# Fitting a Minibinder to a DUF2241 Protein

An arginine in a loop marks this site on a DUF2241 domain-containing protein from Betaproteobacteria. It offers a partner a positive charge, hydrogen bonds and a long stem to lean against, and both helices of our 65-residue minibinder reach it. Every structure and binding outcome here is computed, and only experiments could confirm them.

Target sequence: MSGECDLERLVRHLAPKLHADHYVYCSFADHRLPDGLQPLCTFREAEGLTAIVERTQAESARVPFVFEARLITLTVHSSLEAIGLLATVASKLAAAGIPCNAIAAYHHDHILVPVAQAQQALAVLQRIATGSVHEPSPNTV

Starting binder: SEDDEYDRRQRAGRELLEIIAELQRRGIISAEEAREYRKRLIKVMTRIMREYLRRRAERERREAQ

Predicted structure:
């Protein structure tokens, strides 16, 4: 089991990173990925193949898309067996009125949030990390 | 043009997706109804996309010869 499982430690070291790229969601009812796409993520659903791709790729391939988003990676190394990290994150974002579209990947949890709310989402997540611990300042005299 | 017509059709499809979402948010249709409507719409949009991409690829092959 790689990665950290202790919720308190995970929250304390959340270390969210906001990526510059814009992502969009596509759904292909025939379950085939069009040429020219290198998805961030795919997920096969009953309704079609979901693909999350960079907006510029979707535009160049001329595929339909919705929900322009920014990606925030929770850079703490979480275990796939960890309990409560995404629940904590999603609850705090929901309280701030921010949609949280989460991907629990092999090494990290990631979230996609609307472009307009990306900076707000980052601030909420940064406050979770600092608000969960009472750490002495490393430079306090 | 063929590209302009495709862009208009895809824009219309995206607008219809937003309408379905609004009807669901307002409680006019259920979550299950919204999923079914989106499923049907995505099937149509995928078919339109496949036809357009096929025709565009054929056009580009002829222009490259």
């Amino acid at each position: 089991m790689s990665g950290e499982c202790d919720l308190e430690r995970l929250v304390r070291h959340l270390a969210p990173k906001l990526h510059a790229d814009h992502y969009v969601y596509c759904s292909f009812a025939d379950h085939r990925l069009p040429d020219g796409l290198q998805p961030l993520c795919t997920f096969r659903e009953a309704e079609g193949l979901t693909a999350i791709v960079e907006r510029t790729q979707a535009e160049s391939a001329r595929v339909p898309f919705v929900f322009e988003a920014r990606l925030i990676t929770l850079t703490v190394h979480s275990s796939l067996e960890a309990i409560g990290l995404l629940a904590t994150v999603a609850s705090k974002l929901a309280a701030a009125g921010i949609p949280c579209n989460a991907i629990a990947a092999y090494h990290h949890d990631h979230i996609l949030v609307p472009v307009a709310q990306a900076q707000q989402a980052l601030a909420v997540l940064q406050r979770i990390a600092t608000g969960s611990v009472h750490e002495p300042s490393p430079n306090t005299v | 043009s063929e590209d302009d017509e495709y862009d208009r059709r895809q824009r219309a499809g995206r607008e219809l997706l937003e309408i379905i979402a609004e009807l669901q948010r307002r409680g006019i249709i259920s979550a299950e109804e919204a999923r079914e409507y989106r499923k049907r719409l995505i099937k149509v949009m995928t078919r339109i996309m496949r036809e357009y991409l096929r025709r565009r690829a054929e056009r580009e092959r002829r222009e490259a010869q």

That arginine is the target's Arg62. Each design alters the template, meaning the best binder so far, which at first is the starting sequence.

## The Arg62 and Arg32 loops

In helix 1, the binder's Tyr6 lies against target Arg62 and hydrogen-bonds to its backbone. Following Y6T, how does the binder compare with the template? It is predicted to bind worse. No reliable pose emerges, but threonine is probably too short to replace the ring.

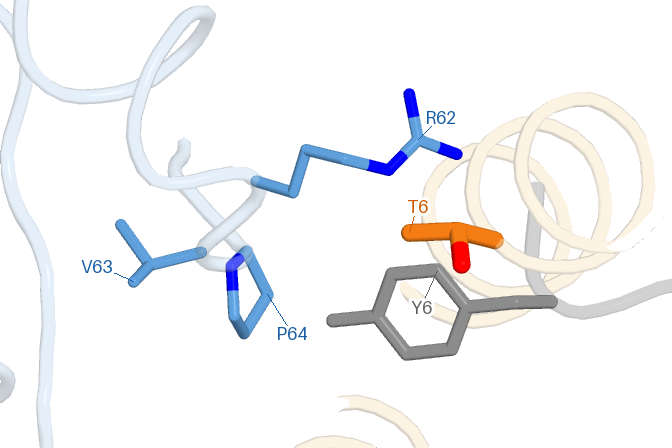
Y6T laid onto the template's pose, with the old side chain gray, the new one orange and target Arg62, Val63 and Pro64 blue. These views use one predicted model apiece and draw its polar contacts as dashes; only those that persist from model to model count as bonds in the text.

In helix 2, binder Arg50 forms a salt bridge with target Asp30, and also rests on Arg32 and bonds to its backbone. Binder Arg56 lies against target Arg62. What is the outcome of R50W+R56N? A predicted improvement, and this becomes the template. Trp50 hydrogen-bonds to Asp30 and covers target Arg32 and Pro34, while Asn56 makes no lasting contact. The added packing or the relief of two close pairings of positive charges could explain it; this design alone cannot separate the changes.

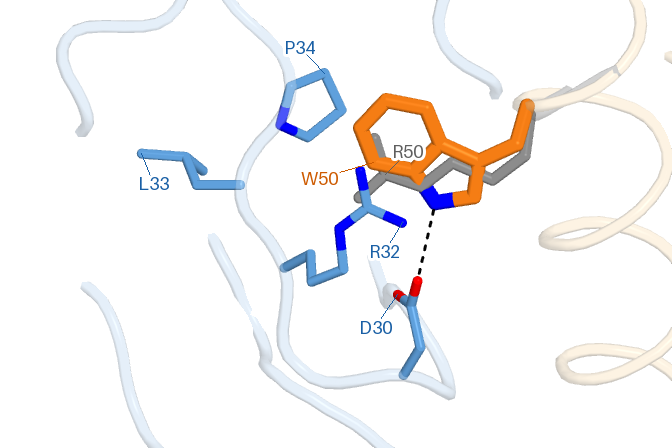
R50W beside target Asp30, Arg32 and Pro34.

## The Ser27 strand and its neighbors

Binder Arg35 forms a salt bridge with target Glu47, and binder Ile42 sits on target Ser27 and Ala29. Is binding lower or higher after R35M+I42E? Lower, by prediction. Met35 touches target Ala46 and Glu47, and binder Arg38 takes over the salt bridge, but Glu42 only grazes the surface and binder Thr46 leaves target Phe28. Lost packing may matter, though neither change can be blamed alone.

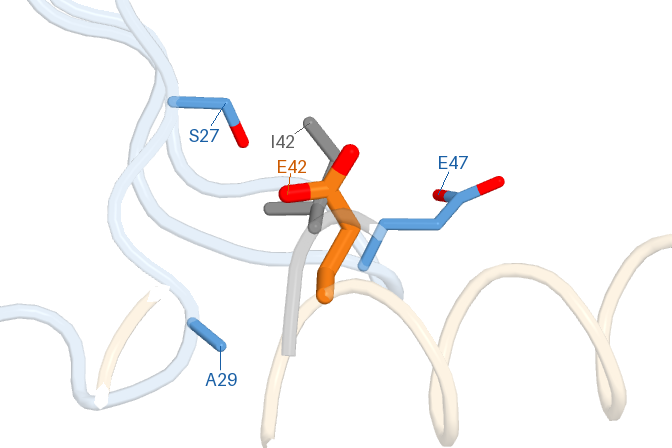
I42E near target Ser27, Ala29 and Glu47.

Further along the helix from Ile42, binder Met49 nestles among target Phe28, Pro34, Val63 and Pro64. Does I42V+M49F impair binding? Yes, severely in the prediction, and the binder cannot be placed with confidence. Valine may fall short of the strand, a rigid ring may not fit the hydrophobic pocket, or both.

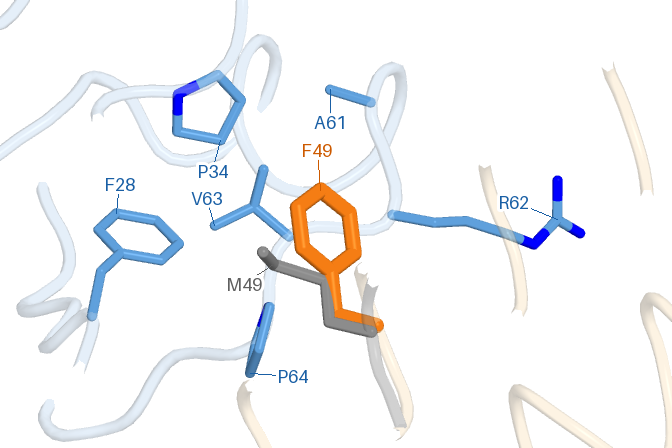
M49F amid target Phe28, Pro34, Val63 and Pro64.

Imagine a binder that differs from the template only by I42T, at the contact with target Ser27 and Ala29. How would its affinity compare? The computed affinity is lower. Thr42 keeps Ser27 but loses Ala29, and binder Arg35 stops resting on target Glu47. A smaller, more polar side chain seems to cover this patch less well.

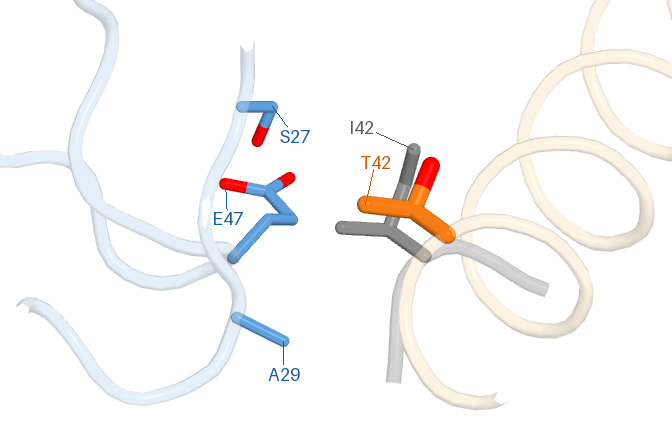
I42T with target Ser27, Ala29 and Glu47.

## Pro34 and the loop from Arg62 to Val66

Binder Leu53, in helix 2, leans on target Pro34. Can you tell whether L53Q loses or gains affinity? It is predicted to lose a great deal. There is no trustworthy pose to inspect, but a polar amide is plausibly a poor partner for proline's hydrocarbon ring.

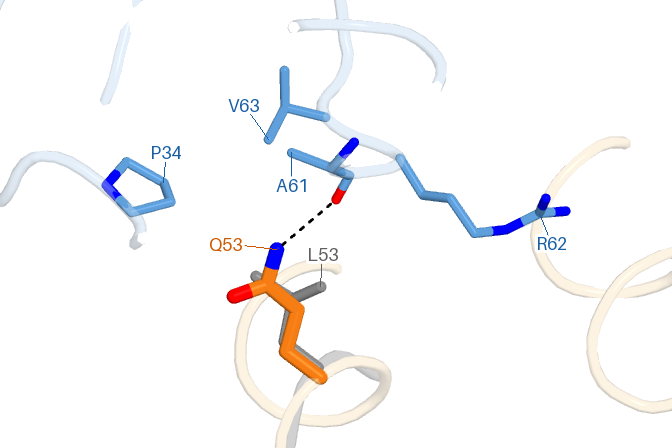
L53Q near target Pro34, Ala61 and Arg62.

Return to binder Tyr6, lying along target Arg62. Following Y6E, how does binding compare? The predicted binding is far worse, with no dependable pose. An acid beside an arginine sounds attractive, yet charge apparently cannot replace the ring's packing and backbone hydrogen bond.

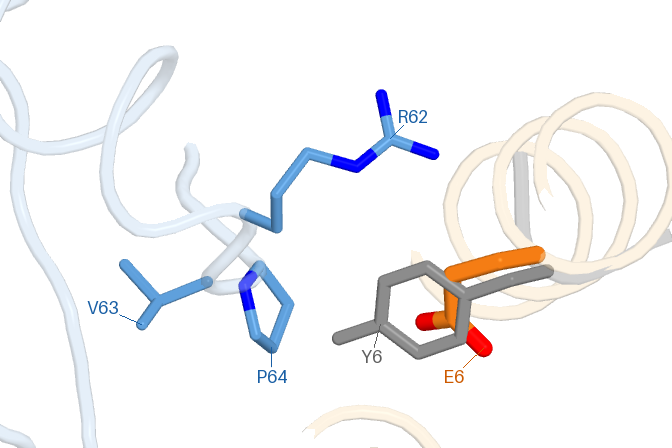
Y6E laid onto the template's pose beside target Arg62, Val63 and Pro64.

Binder Leu17, in helix 1, only brushes target Val66. What does L17Y do to binding? It brings a computed improvement and is carried forward. Tyr17 settles against Val66, binder Arg14 gains contact with target Phe65, and binder Met45 with target Pro64. The longer aromatic side chain probably closes a gap, seating the binder along this loop.

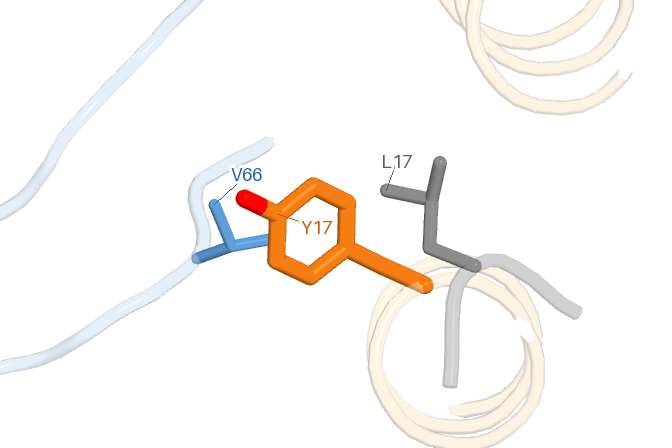
L17Y beside target Val66.

Binder Asn56 has no stable partner on the target. Is binding lower or higher after N56R? Neither; the prediction is essentially the same, and the template keeps asparagine. The restored arginine sits near the like charge of target Arg62, and binder Arg14 loses target Val66. Since this reversal matters so little, R50W probably supplies most of the earlier paired gain.

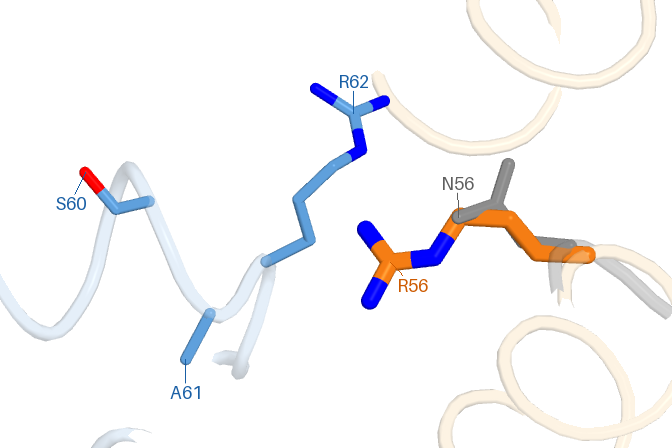
N56R near target Ser60, Ala61 and Arg62.

## The Phe28 pocket and its rim

Binder Met49 occupies the pocket lined by target Phe28, Pro34, Val63 and Pro64. Does M49R impair binding? Yes, modelled binding falls sharply, and no convincing pose remains. Arginine is flexible like methionine, but burying its charge among nonpolar residues is likely costly.

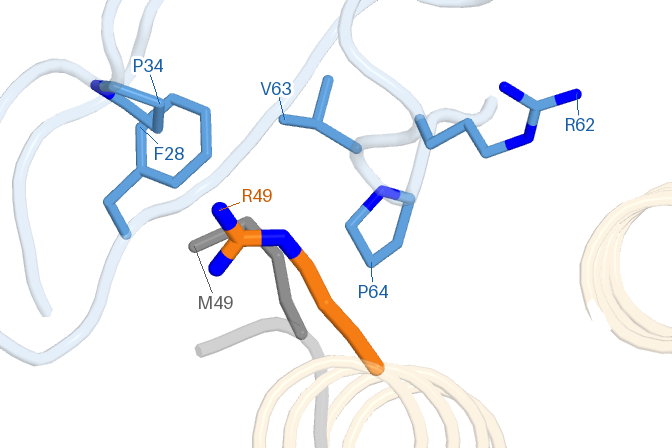
M49R among target Phe28, Pro34, Val63 and Pro64.

Next door, binder Trp50 bonds to target Asp30 and lies across Arg32 and Pro34. Picture the template with only W50D: how would its affinity compare? Expected affinity is far lower, and the pose is uncertain. Aspartate lacks the broad ring and may repel Asp30, whatever attraction Arg32 offers.

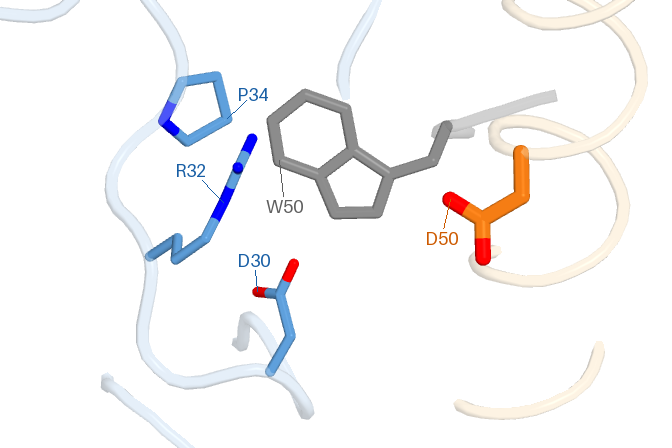
W50D with target Asp30, Arg32 and Pro34.

In the current template, binder Leu53 just skims target Pro34, Ala61 and Arg62. Would you say L53I loses or gains affinity? It loses predicted affinity. Ile53 retains only the light touch on Pro34, and binder Arg14 slips off target Val66. Such faint contacts explain little, though branching close to the backbone may suit this helical position less well.

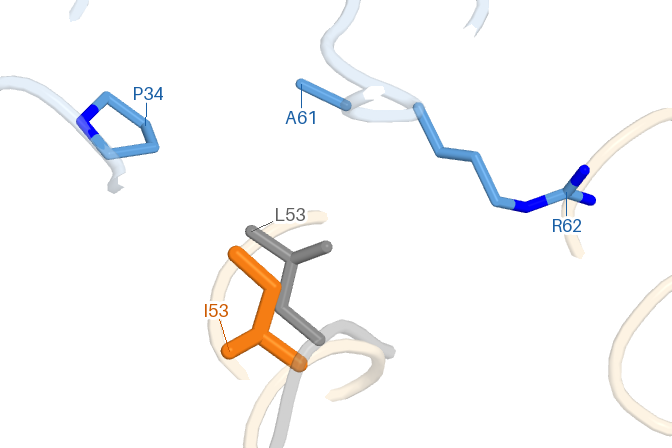
L53I beside target Pro34, Ala61 and Arg62.

Binder Met49 spans the target's pocket, from Phe28 and Pro34 to Val63 and Pro64. Following M49Y, how does the binder fare against the template? Far worse in computed binding. The pose shifts, and Tyr49 holds only Val63 and Pro64. Binder Tyr17 picks up target Phe67, but binder Arg14, Lys39 and Ile42 lose target Val66, Glu47 and Ser27, respectively. The pocket seems unable to accept a bulky ring.

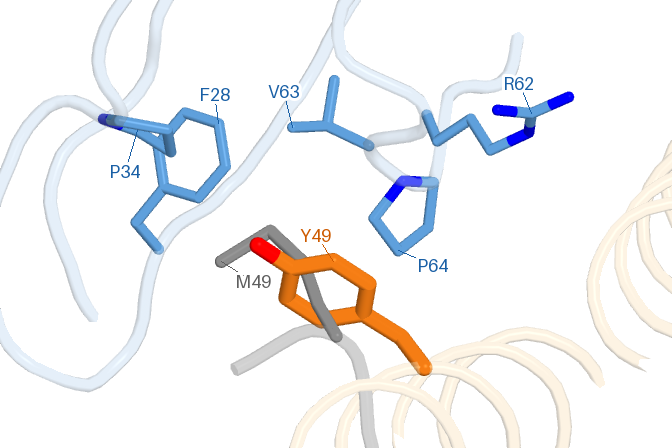
M49Y amid target Phe28, Pro34, Val63 and Pro64.

Consider again binder Ile42, resting on target Ser27 and Ala29. What is the outcome of I42M? A large predicted reduction. Met42 keeps only Ser27, as threonine does, so the contacts do not explain the size of the drop. Isoleucine's shape may matter as well as its nonpolar character.

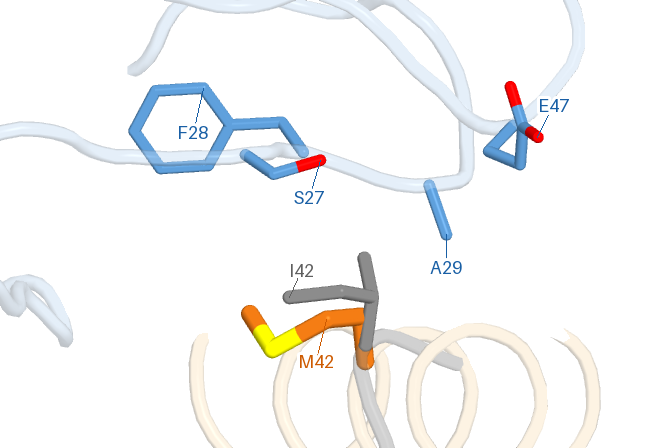
I42M near target Ser27, Phe28 and Ala29.

## The Pro64 loop and Glu47

Binder Tyr6 gives target Arg62 a flat face and a hydrogen bond to its backbone. Does Y6W impair binding? No; predicted binding is about unchanged, and the template keeps tyrosine. Trp6 preserves both interactions and also touches target Pro64. An aromatic ring with a hydrogen-bond donor appears to be what counts.

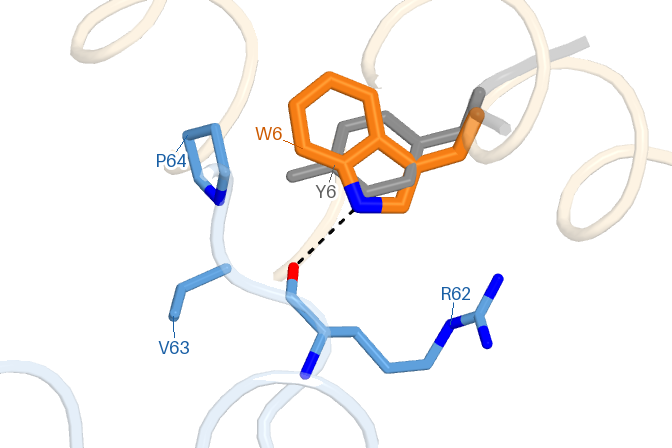
Y6W beside target Arg62, Val63 and Pro64.

Binder Tyr17 rests against target Val66. Suppose the only change is Y17M: how would affinity compare? Modelled affinity is lower. Met17 finds no lasting contact, and binder Arg14 and Met45 lose target Phe65 and Pro64. These are the contacts that arrive with tyrosine, suggesting that its ring supports them as leucine and methionine do not.

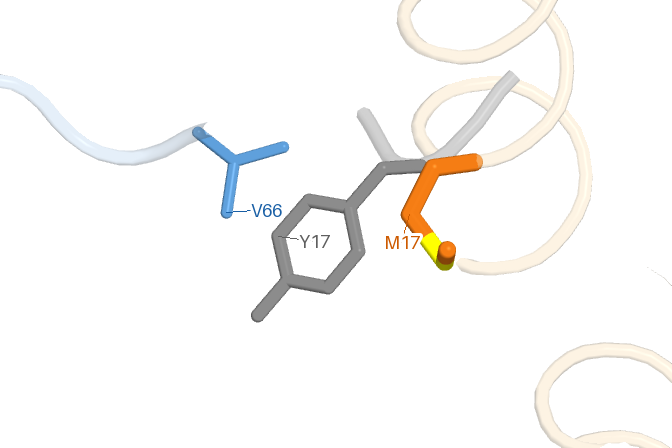
Y17M with target Val66.

Binder Lys39, in helix 2, lies alongside target Glu47. Can you say whether K39R loses or gains affinity? Neither, by prediction, so lysine stays. Arg39 makes the same contact without adding a salt bridge, while binder Arg14 loses target Val66. Either long, positive side chain seems adequate.

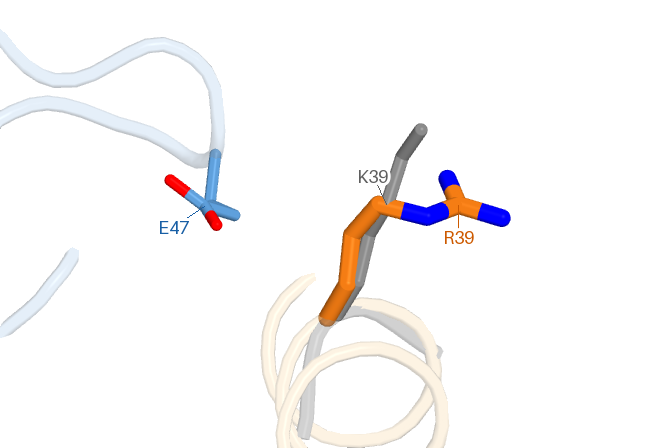
K39R beside target Glu47.

Binder Gln10, in helix 1, touches target Pro64. Is binding lower or higher after Q10V? Predicted binding is higher, and the change joins the template. Val10 still meets Pro64, while binder Arg14 trades its contact with target Val66 for a hydrogen bond to the Phe65 backbone. A compact nonpolar group probably suits the proline better than an amide does.

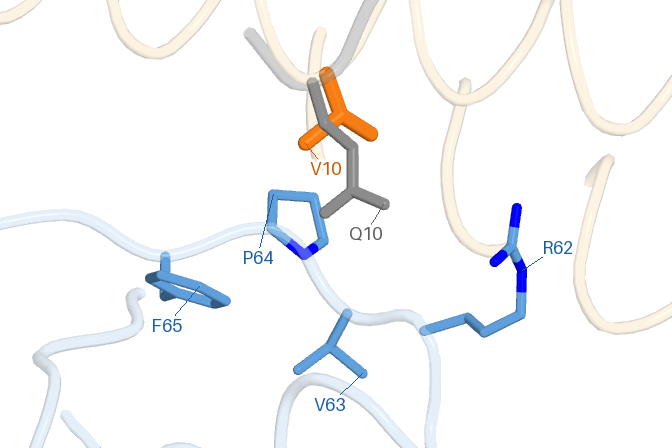
Q10V near target Arg62, Val63, Pro64 and Phe65.

## The whole interface

The best design carries Q10V+L17Y+R50W+R56N. It is predicted to bind far better than the start, with a confidently modelled interface.

Its sequence: SEDDEYDRRVRAGRELYEIIAELQRRGIISAEEAREYRKRLIKVMTRIMWEYLRRNAERERREAQ

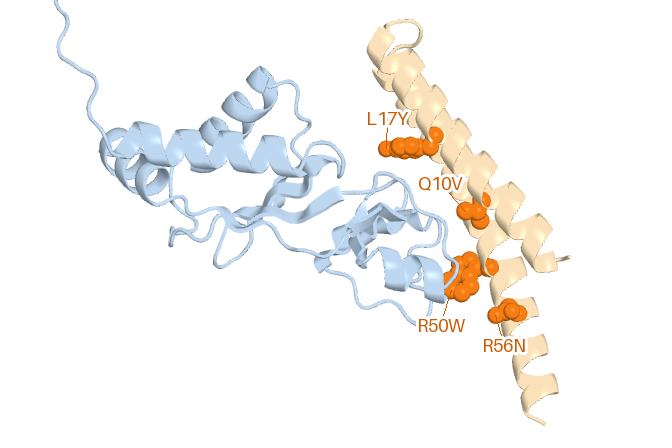
The final complex, with the target pale blue, the binder pale orange and side chains that differ from the start as orange spheres.

So what does this target want? On binder helix 1, the predictions favor an aromatic hydrogen-bond donor at position 6 for target Arg62, a compact nonpolar residue at 10 for Pro64, and tyrosine at 17 for Val66. On helix 2, they favor isoleucine at 42 over target Ser27 and Ala29, flexible methionine at 49 in the Phe28 pocket, tryptophan at 50 across Arg32 and Pro34, and leucine at 53 on the rim. Binder Asp7 and Tyr52 also make polar contacts with Arg62, though no design tests them, while positions 39 and 56 tolerate the alternatives tried.

The predictions disfavor small or acidic residues at 6, charge or rings at 49, aspartate at 50 and a polar amide at 53. At 42 and 53, even swapping one hydrophobic shape for another lowers the computed affinity.